# Fitting a minibinder to a BolA family protein

How can a small protein cover exposed hydrocarbon while satisfying the polar groups beside it? This site, on a BolA family transcriptional regulator from Gammaproteobacteria, mixes leucine, valine and proline with glutamines, an arginine and a stretch of strand backbone. Burying nonpolar surface is generally favorable, but polar groups that lose water need new partners.

Target sequence: METTDVISRIEQALSNGEGAVTDGTVVEVSGADCNFTTQVISTAFDGLRPVQRQQKVLSAFSDVLSDGRLHALSIEAFTPGEWEARSTSSLTQLS

Starting binder, 93 residues: SEGARIGDEVVDFLKKVVPKKPMKKNEPSLRSLAAGAAEAGYAKKLKKALKAKDAEDVATTILNYVNDNNVDHPKLASFLVIILIIAEAKKNS

Computed backbone of the complex, before any changes:
């Protein structure tokens, strides 16, 4: 699989089929071939527990997981608020 | 302990379902998480799923523990969901 395919599937999964990628949505992908690590920031995760966030994203990969084109997809899922708080906390700790 | 035995059994069972490399990397964390789930009151469900050789039910039970107890293991949660998806696909084959 290509990183662009991974990004496209994640973006589509988070759009709820309406195609609207909301403000603050960011997908960062690293890795290659069948093993990828991602950081995903989206308002689509609001109200979702950690496992629900994983399920929302990974369900878009069920075919490639089933047929072995993808072996591992590590997902760190944040809302924009959570991501901003993490960055602010980092800056505070440095001071 | 009963939790530790269940954790070992979960790992030994899931080794047969998932690709070797991801499993080897996550095995210690998965063992610990499954033991924690058993100690937190999910032992009966885990034993039932293991007896039935239902990988989907094993993964779902541990994921429910993670959700219900707000366990902060995002990488391992991703791995468990992958197990669930693979198990579901193999159930249909």
């Amino acid at each position: 699989m290509e990183t662009t395919d991974v990004i496209s599937r994640i973006e589509q999964a988070l759009s709820n089929g309406e195609g609207a990628v909301t403000d603050g949505t960011v997908v960062e992908v690293s890795g290659a071939d069948c093993n990828f690590t991602t950081q995903v920031i989206s308002t689509a995760f609001d109200g979702l527990r950690p496992v629900q966030r994983q399920q929302k994203v990974l369900s878009a990969f069920s075919d490639v997981l089933s047929d072995g084109r993808l072996h591992a997809l590590s997902i760190e899922a944040f809302t924009p608020g959570e991501w901003e708080a993490r960055s602010t906390s980092s800056l505070t700790q440095l001071s | 302990s009963e939790g530790a035995r269940i954790g070992d059994e979960v790992v030994d069972f899931l080794k047969k379902v998932v690709p070797k490399k991801p499993m080897k990397k996550n095995e210690p964390s998965l063992r610990s998480l499954a033991a924690g789930a058993a100690e937190a009151g999910y032992a009966k469900k885990l034993k039932k799923a293991l007896k039935a050789k239902d990988a989907e039910d094993v993964a779902t039970t541990i994921l429910n523990y993670v959700n219900d107890n707000n366990v902060d293991h995002p990488k391992l949660a991703s791995f468990l969901v992958i197990i669930l998806i693979i198990a579901e696909a193999k159930k249909n084959s």

All structures and changes in binding described here are computed predictions, unconfirmed by measurement. Each design is made from the current lead, initially the starting binder, and compared with it.

## 1. K53G/T61I

Q: Binder residues K53, in a loop, and T61, in helix 4, have no lasting contact with the target. How does K53G/T61I affect the bound state?

A: The bound state is predicted to be essentially unaltered, and the edits are not kept. Neither new residue engages the target, which probably explains the indifference.

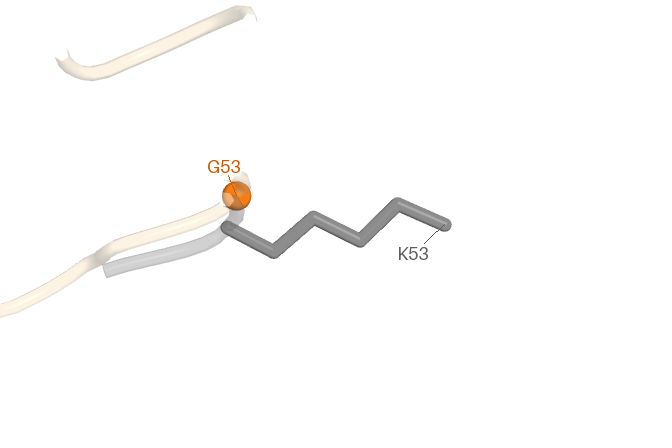
K53G, with no target residue near enough to draw; close-ups show old side chains in gray, new ones in orange and target residues in blue. These views use one predicted model apiece and draw its polar contacts as dashes; the text goes by what most predictions agree on, which may be fewer bonds.

## 2. V81A

Q: V81, in binder helix 5, rests against target Q54, Q55 and L58. Would V81A make a stronger or a weaker candidate?

A: Weaker, the prediction suggests, so valine stays. The variant cannot be placed reliably, but alanine plausibly leaves a gap against the target helix.

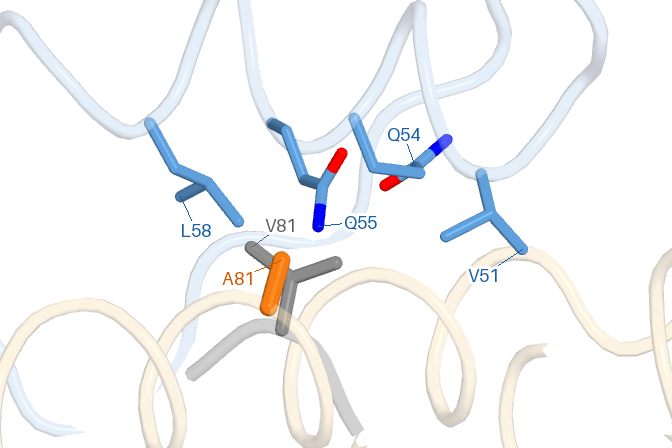
V81A with target V51, Q54, Q55 and L58.

## 3. S78T

Q: S78, in binder helix 5, hydrogen-bonds to target Q54 and the backbone of target I75. Should we expect S78T to improve the binder?

A: No, expect no meaningful change; serine stays. Threonine loses the bond to I75 but still bonds to Q54, so a small hydroxyl-bearing residue may suffice.

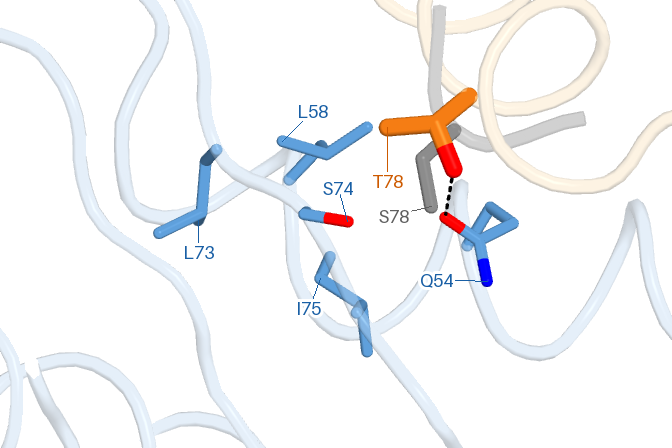
S78T with target Q54, L58, L73, S74 and I75.

## 4. L63V

Q: L63, in binder helix 4, lies against target V51. What is the impact of L63V on the bound state?

A: Little impact is predicted, and the current lead stands. Leucine's extra reach may be dispensable, although the variant's geometry is too uncertain to show why.

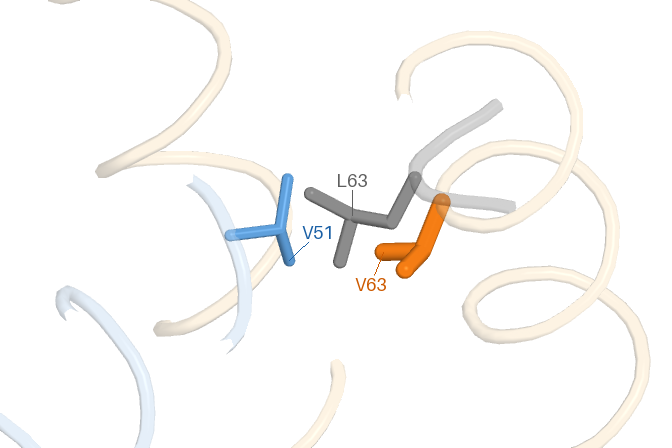
L63V with target V51.

## 5. A77L

Q: A77, in binder helix 5, only grazes target Q54. Is the A77L variant a stronger or a weaker candidate?

A: Stronger, by prediction, and it becomes the current lead. Leucine reaches target P50 and Q54, probably filling space that alanine leaves empty. That seems to outweigh the lost contact between binder N67 and target V51.

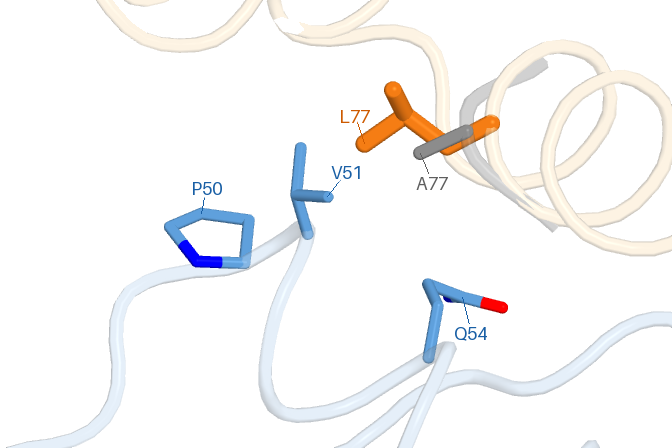
A77L with target P50, V51 and Q54.

## 6. L77F

Q: Binder L77 now sits against target P50 and Q54. If we introduce L77F, should the binder improve?

A: No, expect a steep decline; leucine stays. No dependable arrangement emerges, but the rigid aromatic ring may be too bulky for the space that leucine fills.

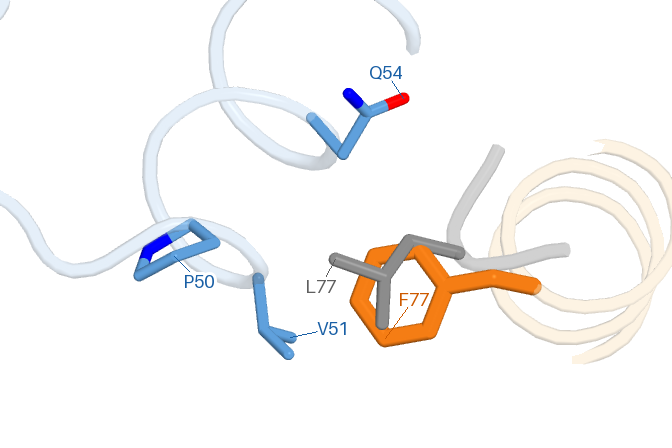
L77F with target P50, V51 and Q54.

## 7. S78M/I86F

Q: In binder helix 5, S78 bonds to target Q54 and I75 and touches S74, while I86 brushes target L65. How does S78M/I86F affect the bound state?

A: It is predicted to be greatly destabilised, and both edits are dropped. The new contacts are uncertain. Losing the hydroxyl or adding bulk at either position could be responsible.

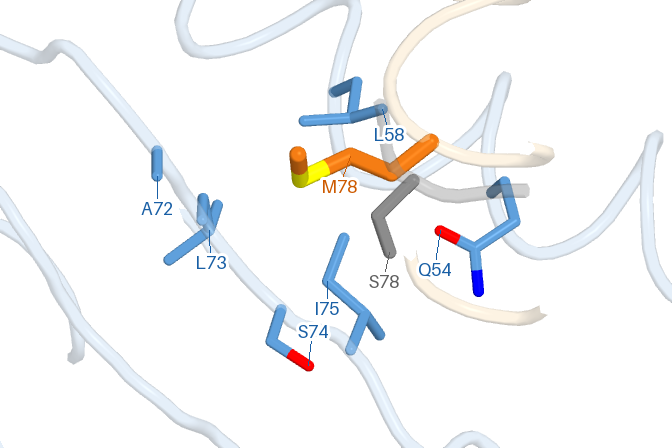
S78M with target Q54, S74, I75 and their neighbours.

## 8. P22E/L84K

Q: Binder P22, in helix 2, contacts target H71, and binder L84, in helix 5, skims target Q55. Would P22E/L84K be a stronger or a weaker candidate?

A: Stronger, as modelled, making this the current lead. E22 meets target A72, while K84 has no persistent partner. Binder N67 regains target V51 and binder D72 reaches target P50, though binder V81 loses target Q54. The interface may settle differently, but neither edit can be credited alone.

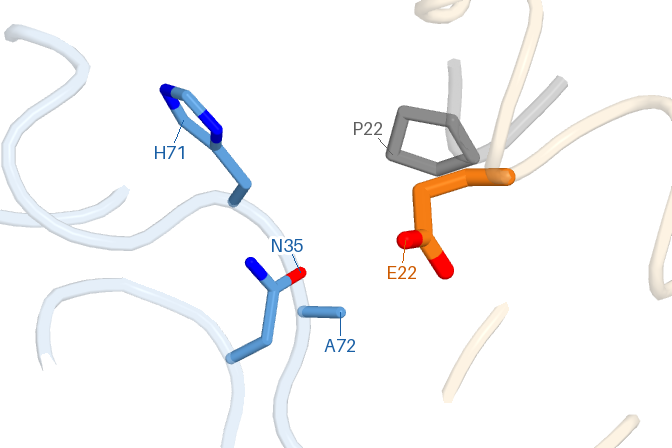
P22E with target N35, H71 and A72.

## 9. V66K

Q: V66, in binder helix 4, leans on target V51. Should we expect V66K to improve binding?

A: No, expect a large decline; valine stays. Lysine finds no stable contact, and binder D72 and P74 lose target P50 and E76, respectively. A long, charged side chain probably suits this nonpolar spot poorly.

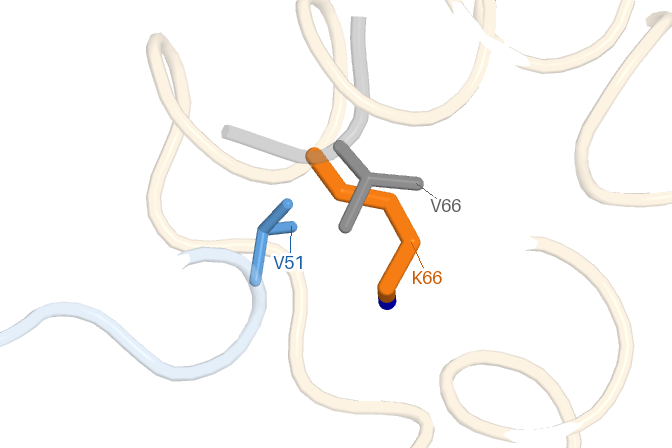
V66K with target V51.

## 10. D72N/L77A

Q: Binder loop residue D72 touches target P50, and binder L77 covers target P50, V51 and Q54. How would you characterise the impact of D72N/L77A?

A: The computed bound state is strongly destabilised, so neither edit is kept. N72 disengages, A77 reaches only target Q54, and binder P74 loses target E76. Design 5 suggests that removing leucine contributes, though D72N may add to the cost.

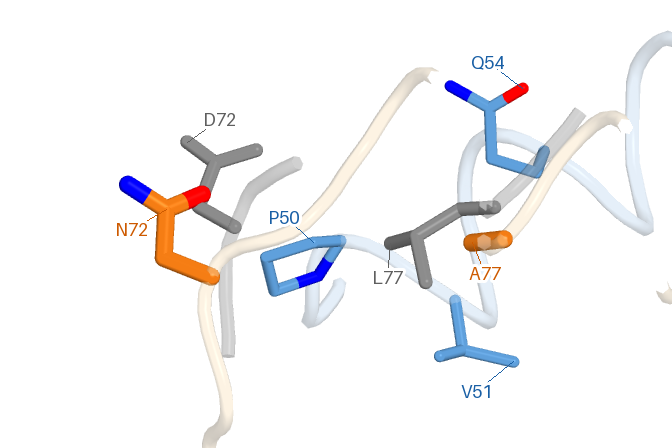
D72N/L77A with target P50, V51 and Q54.

## 11. N70W/P74M

Q: Binder loop residue N70 lightly touches target R49 and P50, while P74, in binder helix 5, meets target E76. Is N70W/P74M a stronger or a weaker candidate?

A: Much weaker, the prediction says, and the current lead stands. W70 contacts target R49 and M74 contacts target E76 and F78, while binder D72 loses target P50. These contacts do not readily explain so large a drop; the local backbone may be disturbed.

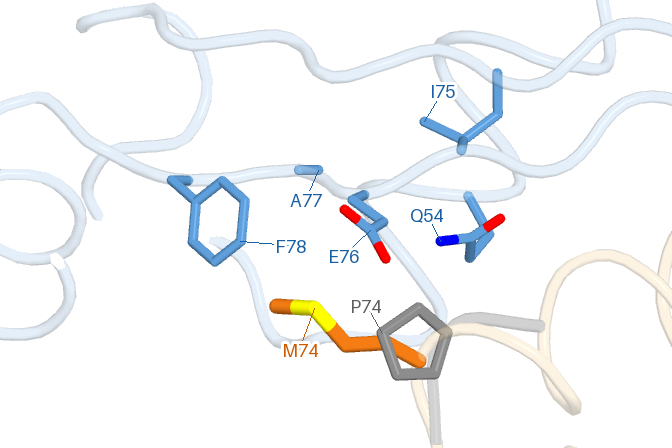
P74M with target Q54, I75, E76, A77 and F78.

## 12. I82A

Q: I82, in binder helix 5, nestles among target L58, L65 and L73. If we introduce I82A, should the binder improve?

A: No, expect no meaningful change; isoleucine stays. Alanine retains only target L65, so the contacts leave this tolerance unexplained. Neighbouring binder residues may cover enough of the patch.

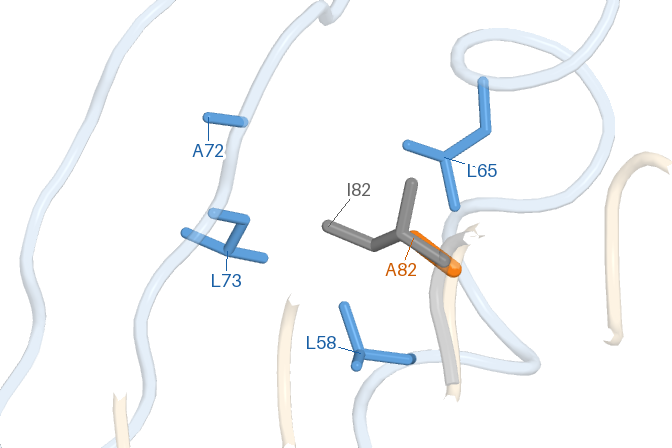
I82A with target L58, L65, A72 and L73.

## 13. L63H

Q: Binder L63 still rests on target V51 from helix 4. What does L63H do to the bound state?

A: The bound state is predicted to be stabilised, and this becomes the current lead. Histidine keeps the V51 contact. Elsewhere, binder N67 gains a hydrogen bond to target Q52, and binder P19 and V81 pick up target H71 and Q54, respectively. A polar ring may suit a valine bordered by glutamines, though the benefit could be indirect.

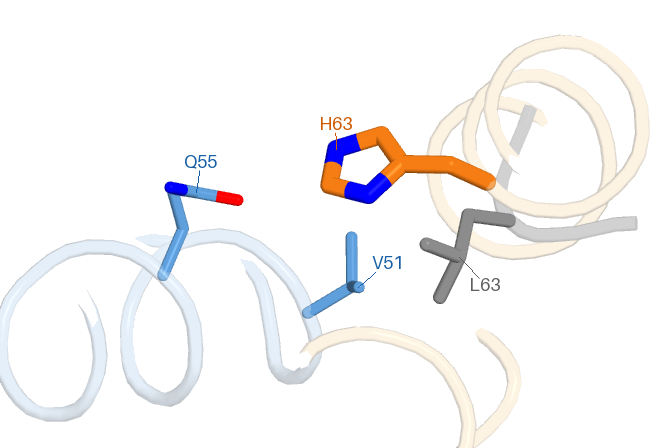
L63H with target V51 and Q55.

## 14. N67D/V71E

Q: N67, in binder helix 4, makes a backbone hydrogen bond to target R49, touches V51 and bonds to Q52. Binder loop residue V71 grazes target P50. Would N67D/V71E be stronger or weaker?

A: Far weaker in predicted binding, so both edits are discarded. D67 forms a salt bridge with target R49 but gives up asparagine's hydrogen bonds, and E71 still only grazes P50. Binder P19, V66 and D72 also lose their contacts. An added charge pair apparently cannot offset these losses, though each edit's share is unknown.

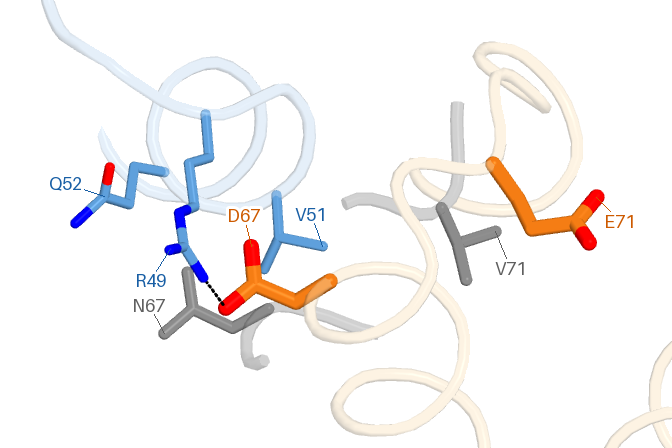
N67D/V71E with target R49, V51 and Q52.

## 15. P74I

Q: In the current lead, helix 5 residue P74 makes only glancing contact with target Q54, I75 and E76. Should we expect P74I to help?

A: No, expect a sharp decline; proline stays. The variant has no trustworthy placement. Proline's compact ring and restricted backbone may shape this end of the helix, which would also fit design 11.

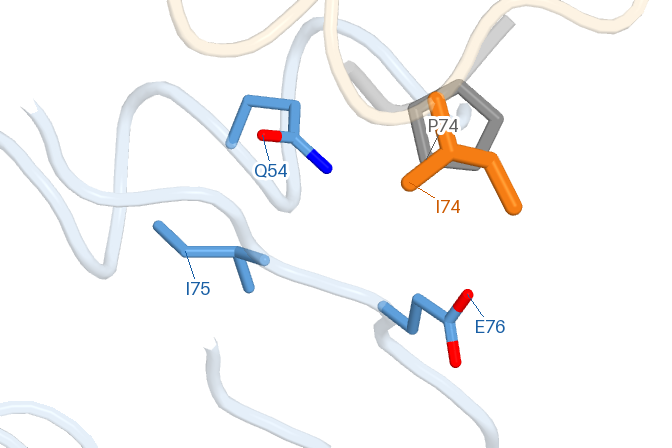
P74I with target Q54, I75 and E76.

## 16. V66A

Q: Binder V66, in helix 4, remains against target V51. How does V66A affect the bound state?

A: It is essentially unaltered in the prediction, and valine stays. Alanine scarcely reaches V51, suggesting that the penalty in design 9 comes from lysine's charge or length more than from lost packing.

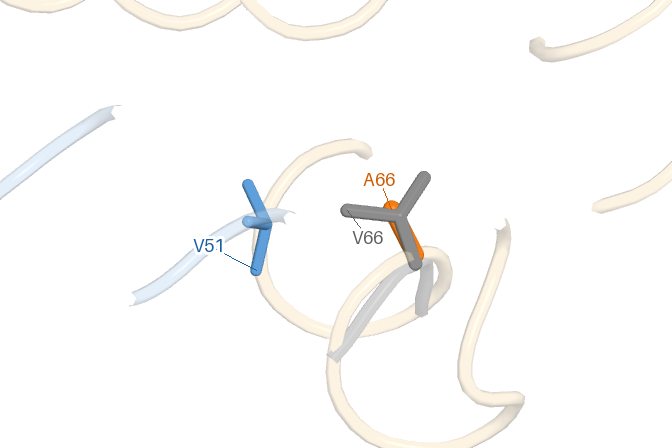
V66A with target V51.

## What this target wants

The best design overall is design 13, which carries P22E/L63H/A77L/L84K. It is predicted to bind far better than the start, and its interface is modelled with confidence.

Final sequence: SEGARIGDEVVDFLKKVVPKKEMKKNEPSLRSLAAGAAEAGYAKKLKKALKAKDAEDVATTIHNYVNDNNVDHPKLLSFLVIIKIIAEAKKNS

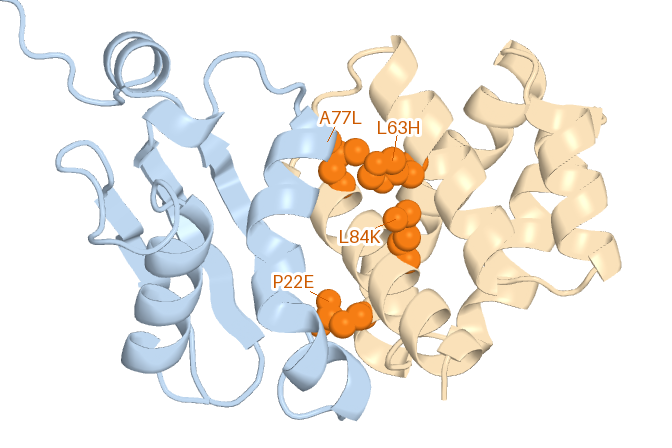
The final complex, with the target pale blue, the binder pale orange and side chains that differ from the start as orange spheres.

The predictions favor nonpolar side chains of moderate size along binder helix 5: leucine at 77 over target P50, V51 and Q54, and valine at 81 against target Q54, Q55 and L58. Binder I82, I85 and I86 cover the patch around target L65, although position 82 tolerates alanine. At binder position 78, serine or threonine preserves hydrogen bonding to target Q54.

In binder helix 4, they favor histidine at 63 and a small nonpolar residue at 66, both beside target V51, with asparagine at 67 bonding to target R49 and Q52. Proline is preferred at binder position 74 despite its light contact, and P22E/L84K is favored as a pair.

They disfavor phenylalanine at binder position 77, alanine at 77 or 81, lysine at 66 and isoleucine at 74. The bulky pairs S78M/I86F and N70W/P74M and the acidic pair N67D/V71E also fare poorly, suggesting that added bulk or charge is best avoided where it disturbs the surrounding fit.